The target is a bacterial DUF2188 domain-containing protein.

Target sequence: MTAKWRIEGYDTFSGEEYDLGGEFPSEAEAERSAQERLKEIEETQPASSSGGQEGIQDRVYVIAPDGSRRRILPR

Starting nanobody (VHH), numbered sequentially along the chain: QVKLEESGGGSVQTGGSLRLTCAASGRTFSAYVMGWFRQAPGKEREFVSGISMKGSVTGYADSVKGRFTISRDNAKNTVDLQMNSLKPEDTAIYYCAAKLGGSGFRYEEYFKYWGQGTQVTVSS

All structures and binding effects described here are computed predictions; none has been measured.

## Mutant 1

The swaps p.Ser56Glu/p.Ser103Ile are predicted to be strongly deleterious. In the parent, here the starting nanobody, CDR2 Ser56 hydrogen-bonds to target Glu16, while CDR3 Ser103 bonds through the backbone to target Asp11. The mutant cannot be placed reliably on the target. Glutamate beside the acidic Glu16 may be repelled, and isoleucine may crowd its site, but their effects cannot be separated.

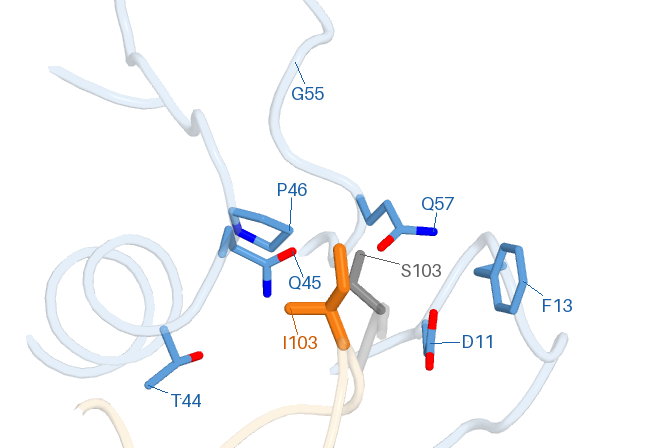
The p.Ser103Ile swap near target Asp11, Phe13 and Gln45, with the old side chain gray, the new one orange and target residues blue. Here and below, any dashes link polar atoms that lie close in one sampled model; a bond that most other predictions lack is treated as absent in the text.

## Mutant 2

With p.Leu100Ile/p.Gly101Thr, the nanobody is predicted to bind far worse. The parent's CDR3 Leu100 rests against Glu40 and Ile41 of the target helix, and its Gly101 grazes target Tyr18 and Asp58. Both replacements branch close to the backbone and may distort the loop, although no dependable complex emerges to show this. The parent stays.

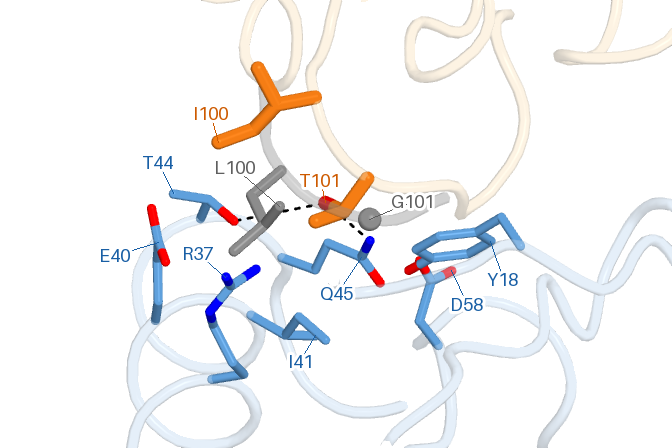
The p.Leu100Ile/p.Gly101Thr swaps among target Tyr18, Glu40, Ile41 and Asp58.

## Mutant 3

The CDR3 pair p.Phe105Arg/p.Tyr107Arg is predicted to boost binding greatly. Binder Phe105 has no consistent partner, whereas Arg105 hydrogen-bonds to target Gln45 and packs against it and Gln57. Arginine's reach and hydrogen-bond donors suit these loop amides. Binder position 107 merely loses a glancing contact with target Glu54, though either swap could contribute. Nearby, binder Leu100 gains target Leu20, and binder Ser103 adds a bond to target Asp11. This mutant becomes the parent.

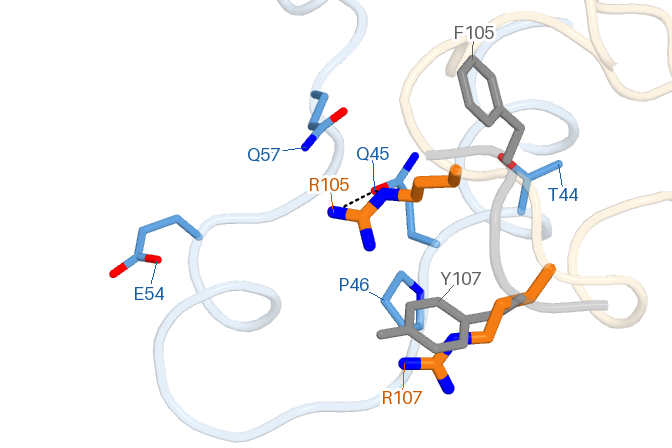
The p.Phe105Arg/p.Tyr107Arg swaps with target Gln45, Glu54 and Gln57.

## Mutant 4

By the model, p.Tyr32Ile/p.Lys54Gly is much less likely to bind. Isoleucine cannot reproduce the hydrogen bond from CDR1 Tyr32 to target Glu40. In CDR2, Gly54 keeps a backbone bond to target Glu16 but loses lysine's packing there and its bond to the target Glu17 backbone. Either loss could matter, and neither swap is kept.

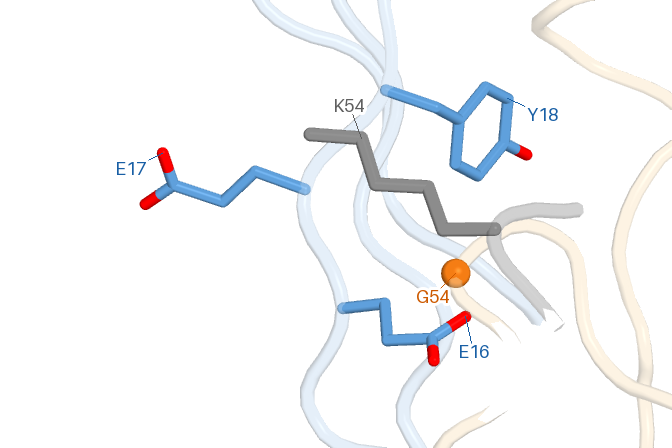
The p.Lys54Gly swap beside target Glu16, Glu17 and Tyr18.

## Mutant 5

The combination p.Tyr32Phe/p.Arg105His is predicted to be neutral. Without its hydroxyl, binder residue 32 loses target Glu40, which gains a salt bridge to binder Arg27. The binder's His105 still lies against target Gln45 and Gln57, adds Pro46, and hydrogen-bonds to Gln57 instead of Gln45. These exchanges may roughly balance, and the parent is retained.

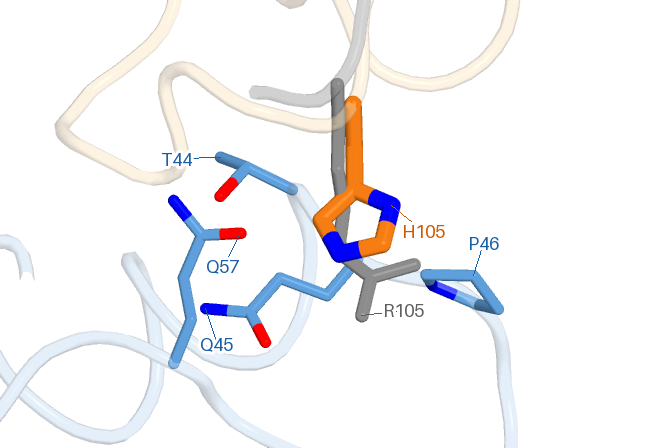
The p.Arg105His swap with target Gln45, Pro46 and Gln57.

## Mutant 6

Introducing p.Gly102Tyr/p.Tyr113Pro is predicted to diminish binding sharply. In the parent's CDR3, Gly102 makes a backbone bond to target Asp58, and Tyr113 hydrogen-bonds to target Glu40. A large ring may not fit in glycine's place, while proline removes a hydroxyl and constrains the chain. With the mutant's placement uncertain, both explanations remain inferences. The swaps are dropped.

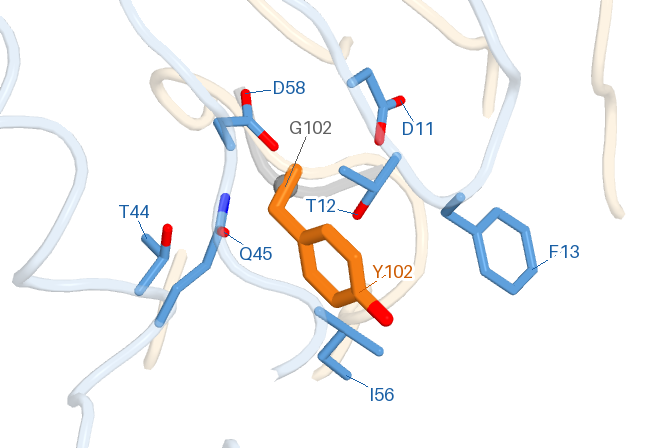
The p.Gly102Tyr swap near target Asp11, Gln45 and Asp58.

## Mutant 7

The p.Ser52Arg/p.Ser103Pro mutant is predicted to bind much worse. Both parent serines hydrogen-bond to acidic target strand residues, Ser52 to Glu16 and Ser103 to Asp11. Arginine offers a complementary charge but may be too long, and proline has neither a hydroxyl nor a backbone NH to donate. The model finds no convincing arrangement, and the parent stands.

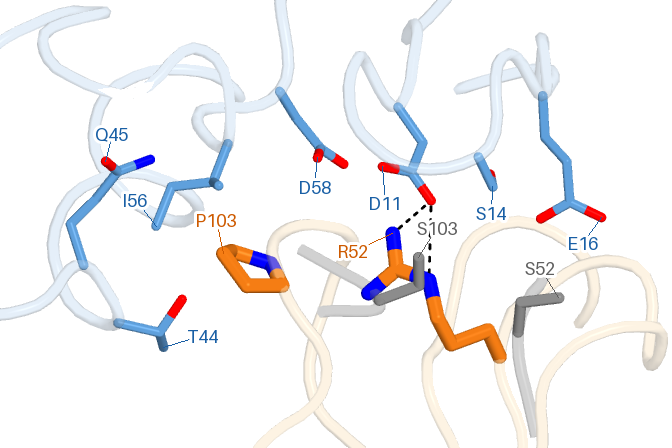
The p.Ser52Arg/p.Ser103Pro swaps with target Asp11, Ser14 and Glu16.

## Mutant 8

Together, p.Leu100Met/p.Ser103Arg are predicted to be deleterious. Binder Met100 still meets target Glu40 and Ile41 but loses Leu20. Binder Arg103 gives up serine's bonds to target Asp11, reaching instead to Phe13, Gln45, Pro46 and the backbone of Gln53 and Ile56. The bond from binder Tyr113 to target Glu40 also disappears. The new contacts apparently fail to repay these losses, and the pair is discarded.

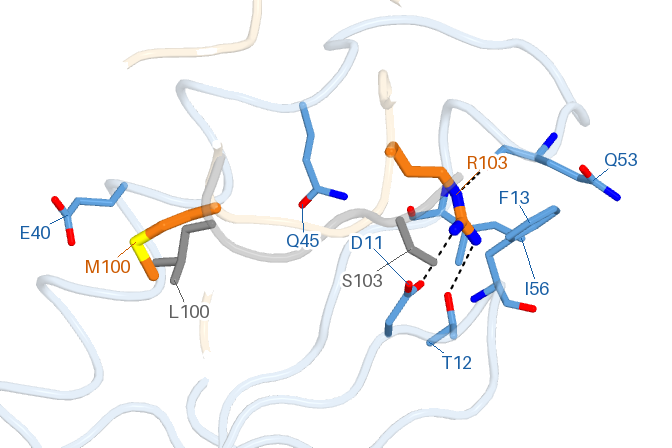
The p.Leu100Met/p.Ser103Arg swaps among target Asp11, Phe13, Glu40 and Gln53.

## Mutant 9

Binding is predicted to be far worse with p.Ala31Glu/p.Arg105Pro. The parent's CDR1 Ala31 sits against target Tyr18, where glutamate would bring bulk and negative charge to an already acidic strand. Proline in CDR3 cannot supply the bond that Arg105 makes to target Gln45. No reliable complex distinguishes these possible causes, and the parent is unchanged.

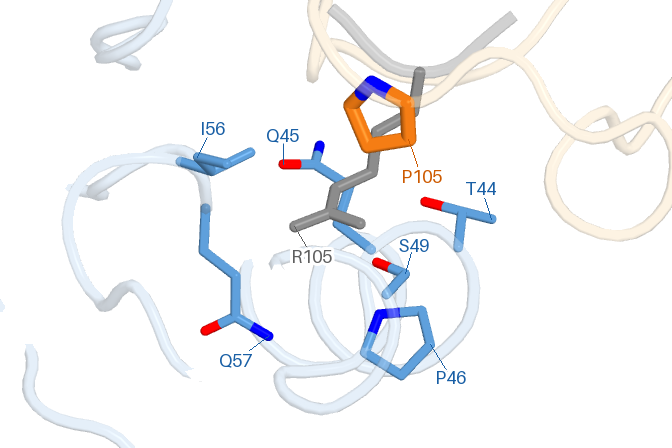
The p.Arg105Pro swap near target Gln45, Pro46 and Gln57.

## Mutant 10

The model makes p.Lys99Tyr/p.Ser103Glu far less likely to bind. In the parent, CDR3 Lys99 leans on Thr44 of the target helix, and Ser103 bonds to target Asp11. Glutamate would put like charges together at Asp11, and a rigid ring may fit less well than flexible lysine. The mutant's own contacts are unresolved, and neither swap carries forward.

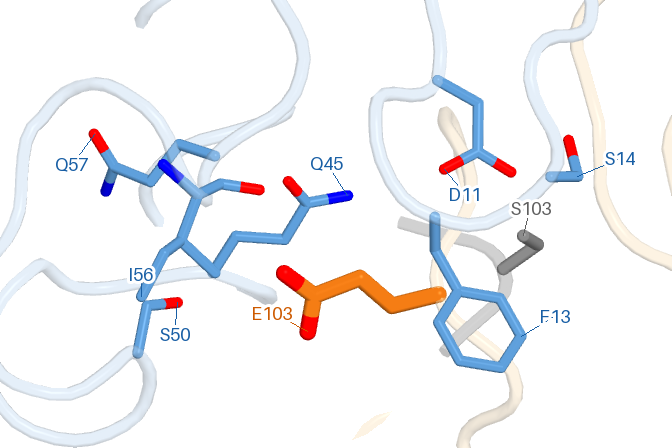
The p.Ser103Glu swap with target Asp11, Phe13 and Gln57.

## Mutant 11

For p.Arg105Lys/p.Tyr110Asp, predicted binding is about unchanged. Binder Lys105 trades arginine's contacts with target Gln45 and Gln57 for a hydrogen bond to Ser49. CDR3 Asp110 only brushes target Thr44 and Pro46, against which tyrosine packs. That aromatic packing therefore seems dispensable, at least in this combination. The parent is kept.

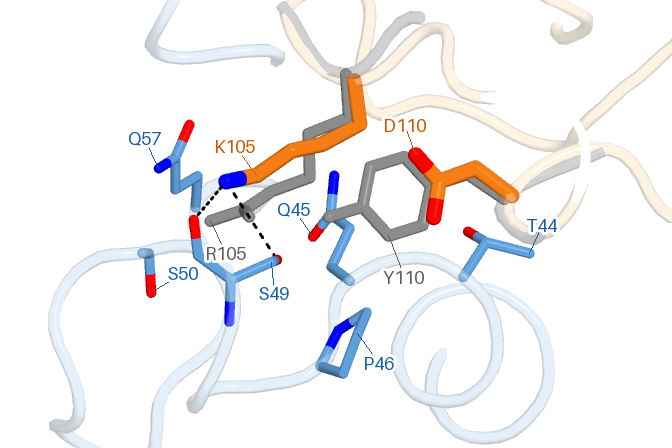
The p.Arg105Lys/p.Tyr110Asp swaps near target Thr44, Pro46 and Ser49.

## Mutant 12

The swaps p.Ser30Asn/p.Leu100Thr are predicted to diminish binding greatly. CDR1 position 30 hardly meets the target in either form. Binder Thr100, however, leaves target Leu20, Glu40 and Ile41 for Tyr18 and a backbone bond to Gln45. A shorter, polar side chain probably fills leucine's site poorly. The binder's Lys99 and Tyr113 also lose their contacts with the target helix, and a new salt bridge from binder Arg107 to target Glu54 apparently cannot compensate. The parent remains.

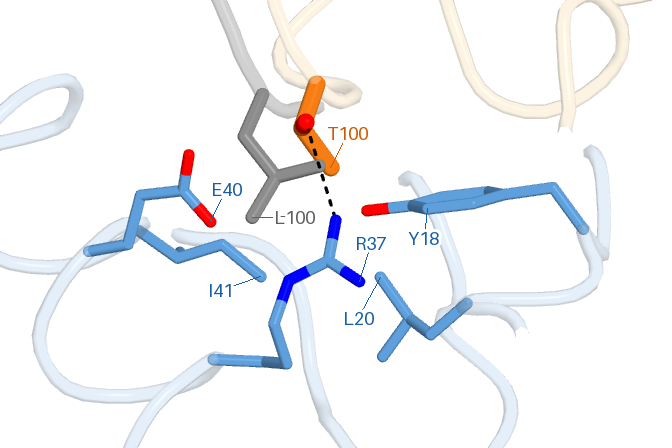
The p.Leu100Thr swap among target Tyr18, Leu20, Glu40 and Ile41.

## Mutant 13

A strongly deleterious effect is predicted for p.Ser52Arg/p.Tyr113Phe. Each swap removes a binder hydroxyl that bonds to a target carboxylate, Glu16 for Ser52 and Glu40 for Tyr113. As in mutant 7, which shares Arg52, the complex is poorly defined. This repetition suggests that position 52 has little room, although arginine is never tested there alone. Both swaps are set aside.

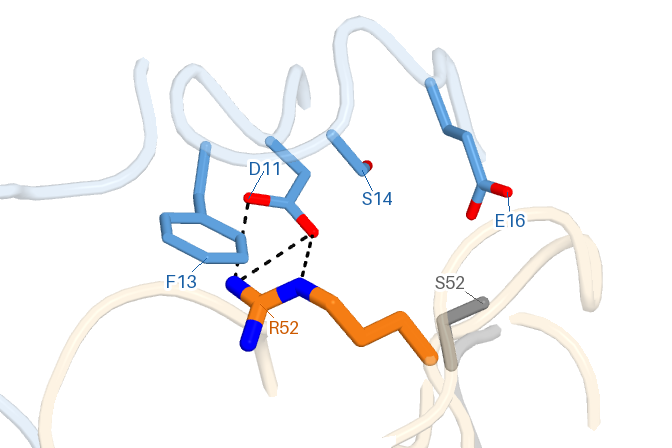
The p.Ser52Arg swap beside target Ser14 and Glu16.

## Mutant 14

The p.Leu100Ile/p.Arg105Asn mutant is predicted to bind about as well as the parent, which stays. Binder Ile100 preserves the packing against target Leu20, Glu40 and Ile41 and adds a backbone bond to Thr44. The shorter Asn105 only skims the target around Gln45. Isoleucine's acceptability here points toward p.Gly101Thr as the difficulty in mutant 2, though the parents differ.

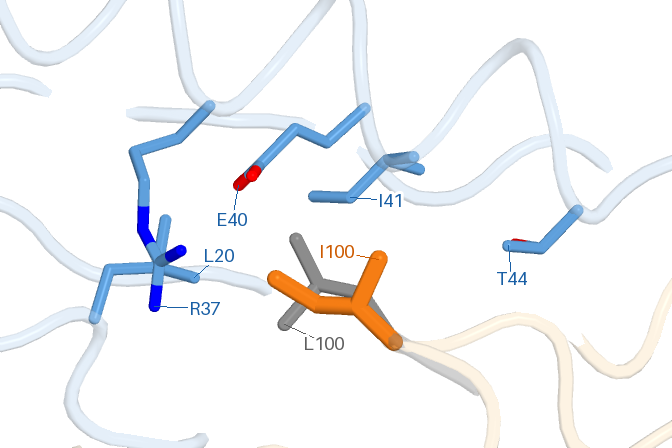
The p.Leu100Ile swap with target Leu20, Glu40, Ile41 and Thr44.

## Mutant 15

With p.Gly55Lys/p.Ser103Glu, binding is much less likely, by the model. The parent's CDR2 Gly55 makes a backbone bond to target Glu16, perhaps using a conformation that lysine adopts poorly. Binder Glu103 again risks repulsion from target Asp11, as in mutant 10. No trustworthy binding geometry results, and the pair is not retained.

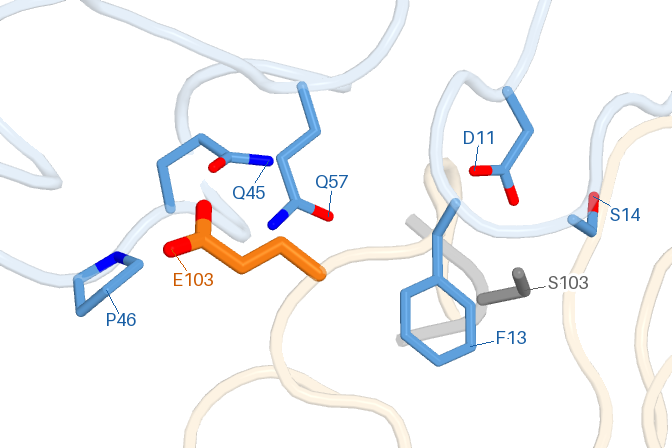
The p.Ser103Glu swap, laid onto the earlier design's pose, near target Asp11, Phe13 and Gln57.

## Mutant 16

The CDR3 pair p.Glu109Val/p.Tyr110Asn is predicted to be beneficial. Binder Glu109 has no lasting contact, whereas Val109 sets a small nonpolar surface against target Pro46. Binder Asn110 replaces tyrosine's packing with hydrogen bonds to target Ser49 and the Thr44 backbone. The swaps may cooperate, with valine taking over the proline contact while asparagine serves the polar groups around it. This mutant becomes the parent.

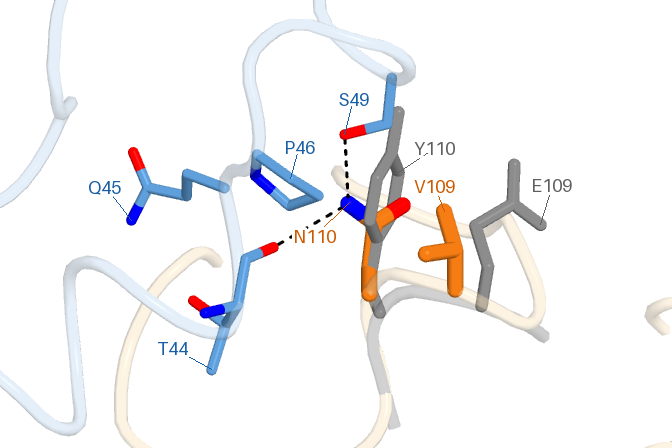
The p.Glu109Val/p.Tyr110Asn swaps with target Thr44, Pro46 and Ser49.

## Mutant 17

Against this parent, p.Lys99Gly/p.Arg107Asp is predicted to bind far worse. Binder Gly99 has no side chain to rest on target Thr44 and may loosen CDR3. Binder Asp107 touches target Ser49, just as arginine now does, so its contacts explain little, although added negative charge may disfavor this acidic target. In CDR1, Thr28 and Tyr32 also lose bonds to target Arg37 and Glu40, respectively. Neither swap is adopted.

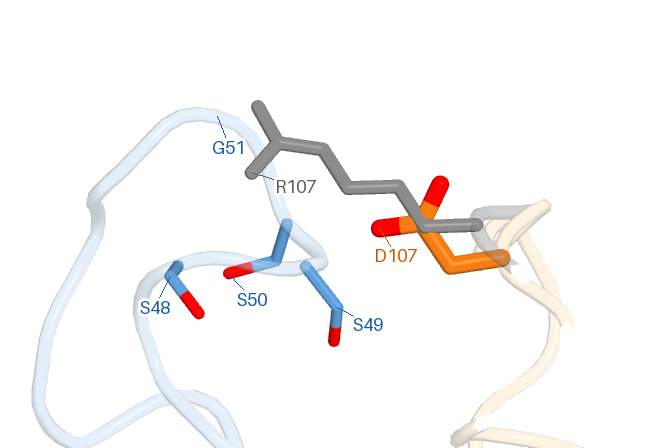
The p.Arg107Asp swap beside target Ser48, Ser49 and Ser50.

## Mutant 18

The combination p.Tyr32Phe/p.Gly104Val is predicted to diminish binding severely. Binder Phe32 loses tyrosine's hydrogen bonds to target Arg37 and Glu40. Binder Val104 lacks glycine's faint contact with target Phe13, and its neighbor Ser103 loses a backbone bond to target Asp11. Since Phe32 is tolerated in mutant 5, valine may be distorting CDR3. However, Tyr32 has the additional Arg37 bond in this parent, so its loss could now cost more. The parent is retained.

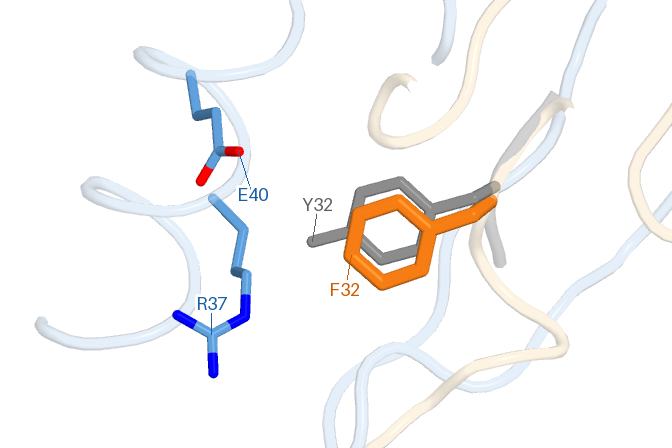
The p.Tyr32Phe swap with target Arg37 and Glu40.

## The resulting design

The best design is mutant 16, carrying p.Phe105Arg/p.Tyr107Arg/p.Glu109Val/p.Tyr110Asn. It is predicted to bind far better than the starting nanobody, with moderate confidence in the modelled interface.

Final sequence: QVKLEESGGGSVQTGGSLRLTCAASGRTFSAYVMGWFRQAPGKEREFVSGISMKGSVTGYADSVKGRFTISRDNAKNTVDLQMNSLKPEDTAIYYCAAKLGGSGRRREVNFKYWGQGTQVTVSS

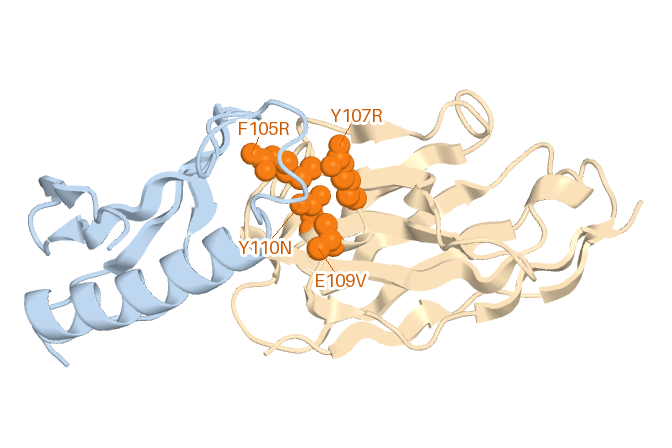
The whole final complex, with the target pale blue, the binder pale orange and side chains that differ from the start as orange spheres.

The predictions favor a binder that meets the target's acidic strands with small residues and backbone hydrogen bonds. Binder residues 52 to 56 gather around target Glu16, while binder Gly102 and Ser103 engage target Asp58 and Asp11. Along the target helix, they favor leucine or isoleucine at binder position 100, supported by Lys99 against target Thr44 and the hydroxyls of Tyr32 and Tyr113 near target Glu40.

The target's loop from Gln45 to Ser49 allows more variety. Binder position 105 accepts several polar side chains, with arginine in the best design, and a small hydrophobic residue at 109 paired with an amide at 110 improves predicted binding.

The predictions disfavor acidic side chains beside target Asp11 or Glu16, enlargement of the binder's interface glycines and serines, proline at the CDR3 contacts, and a small polar residue at binder position 100. Because every mutant carries two swaps, these preferences for individual positions remain inferences.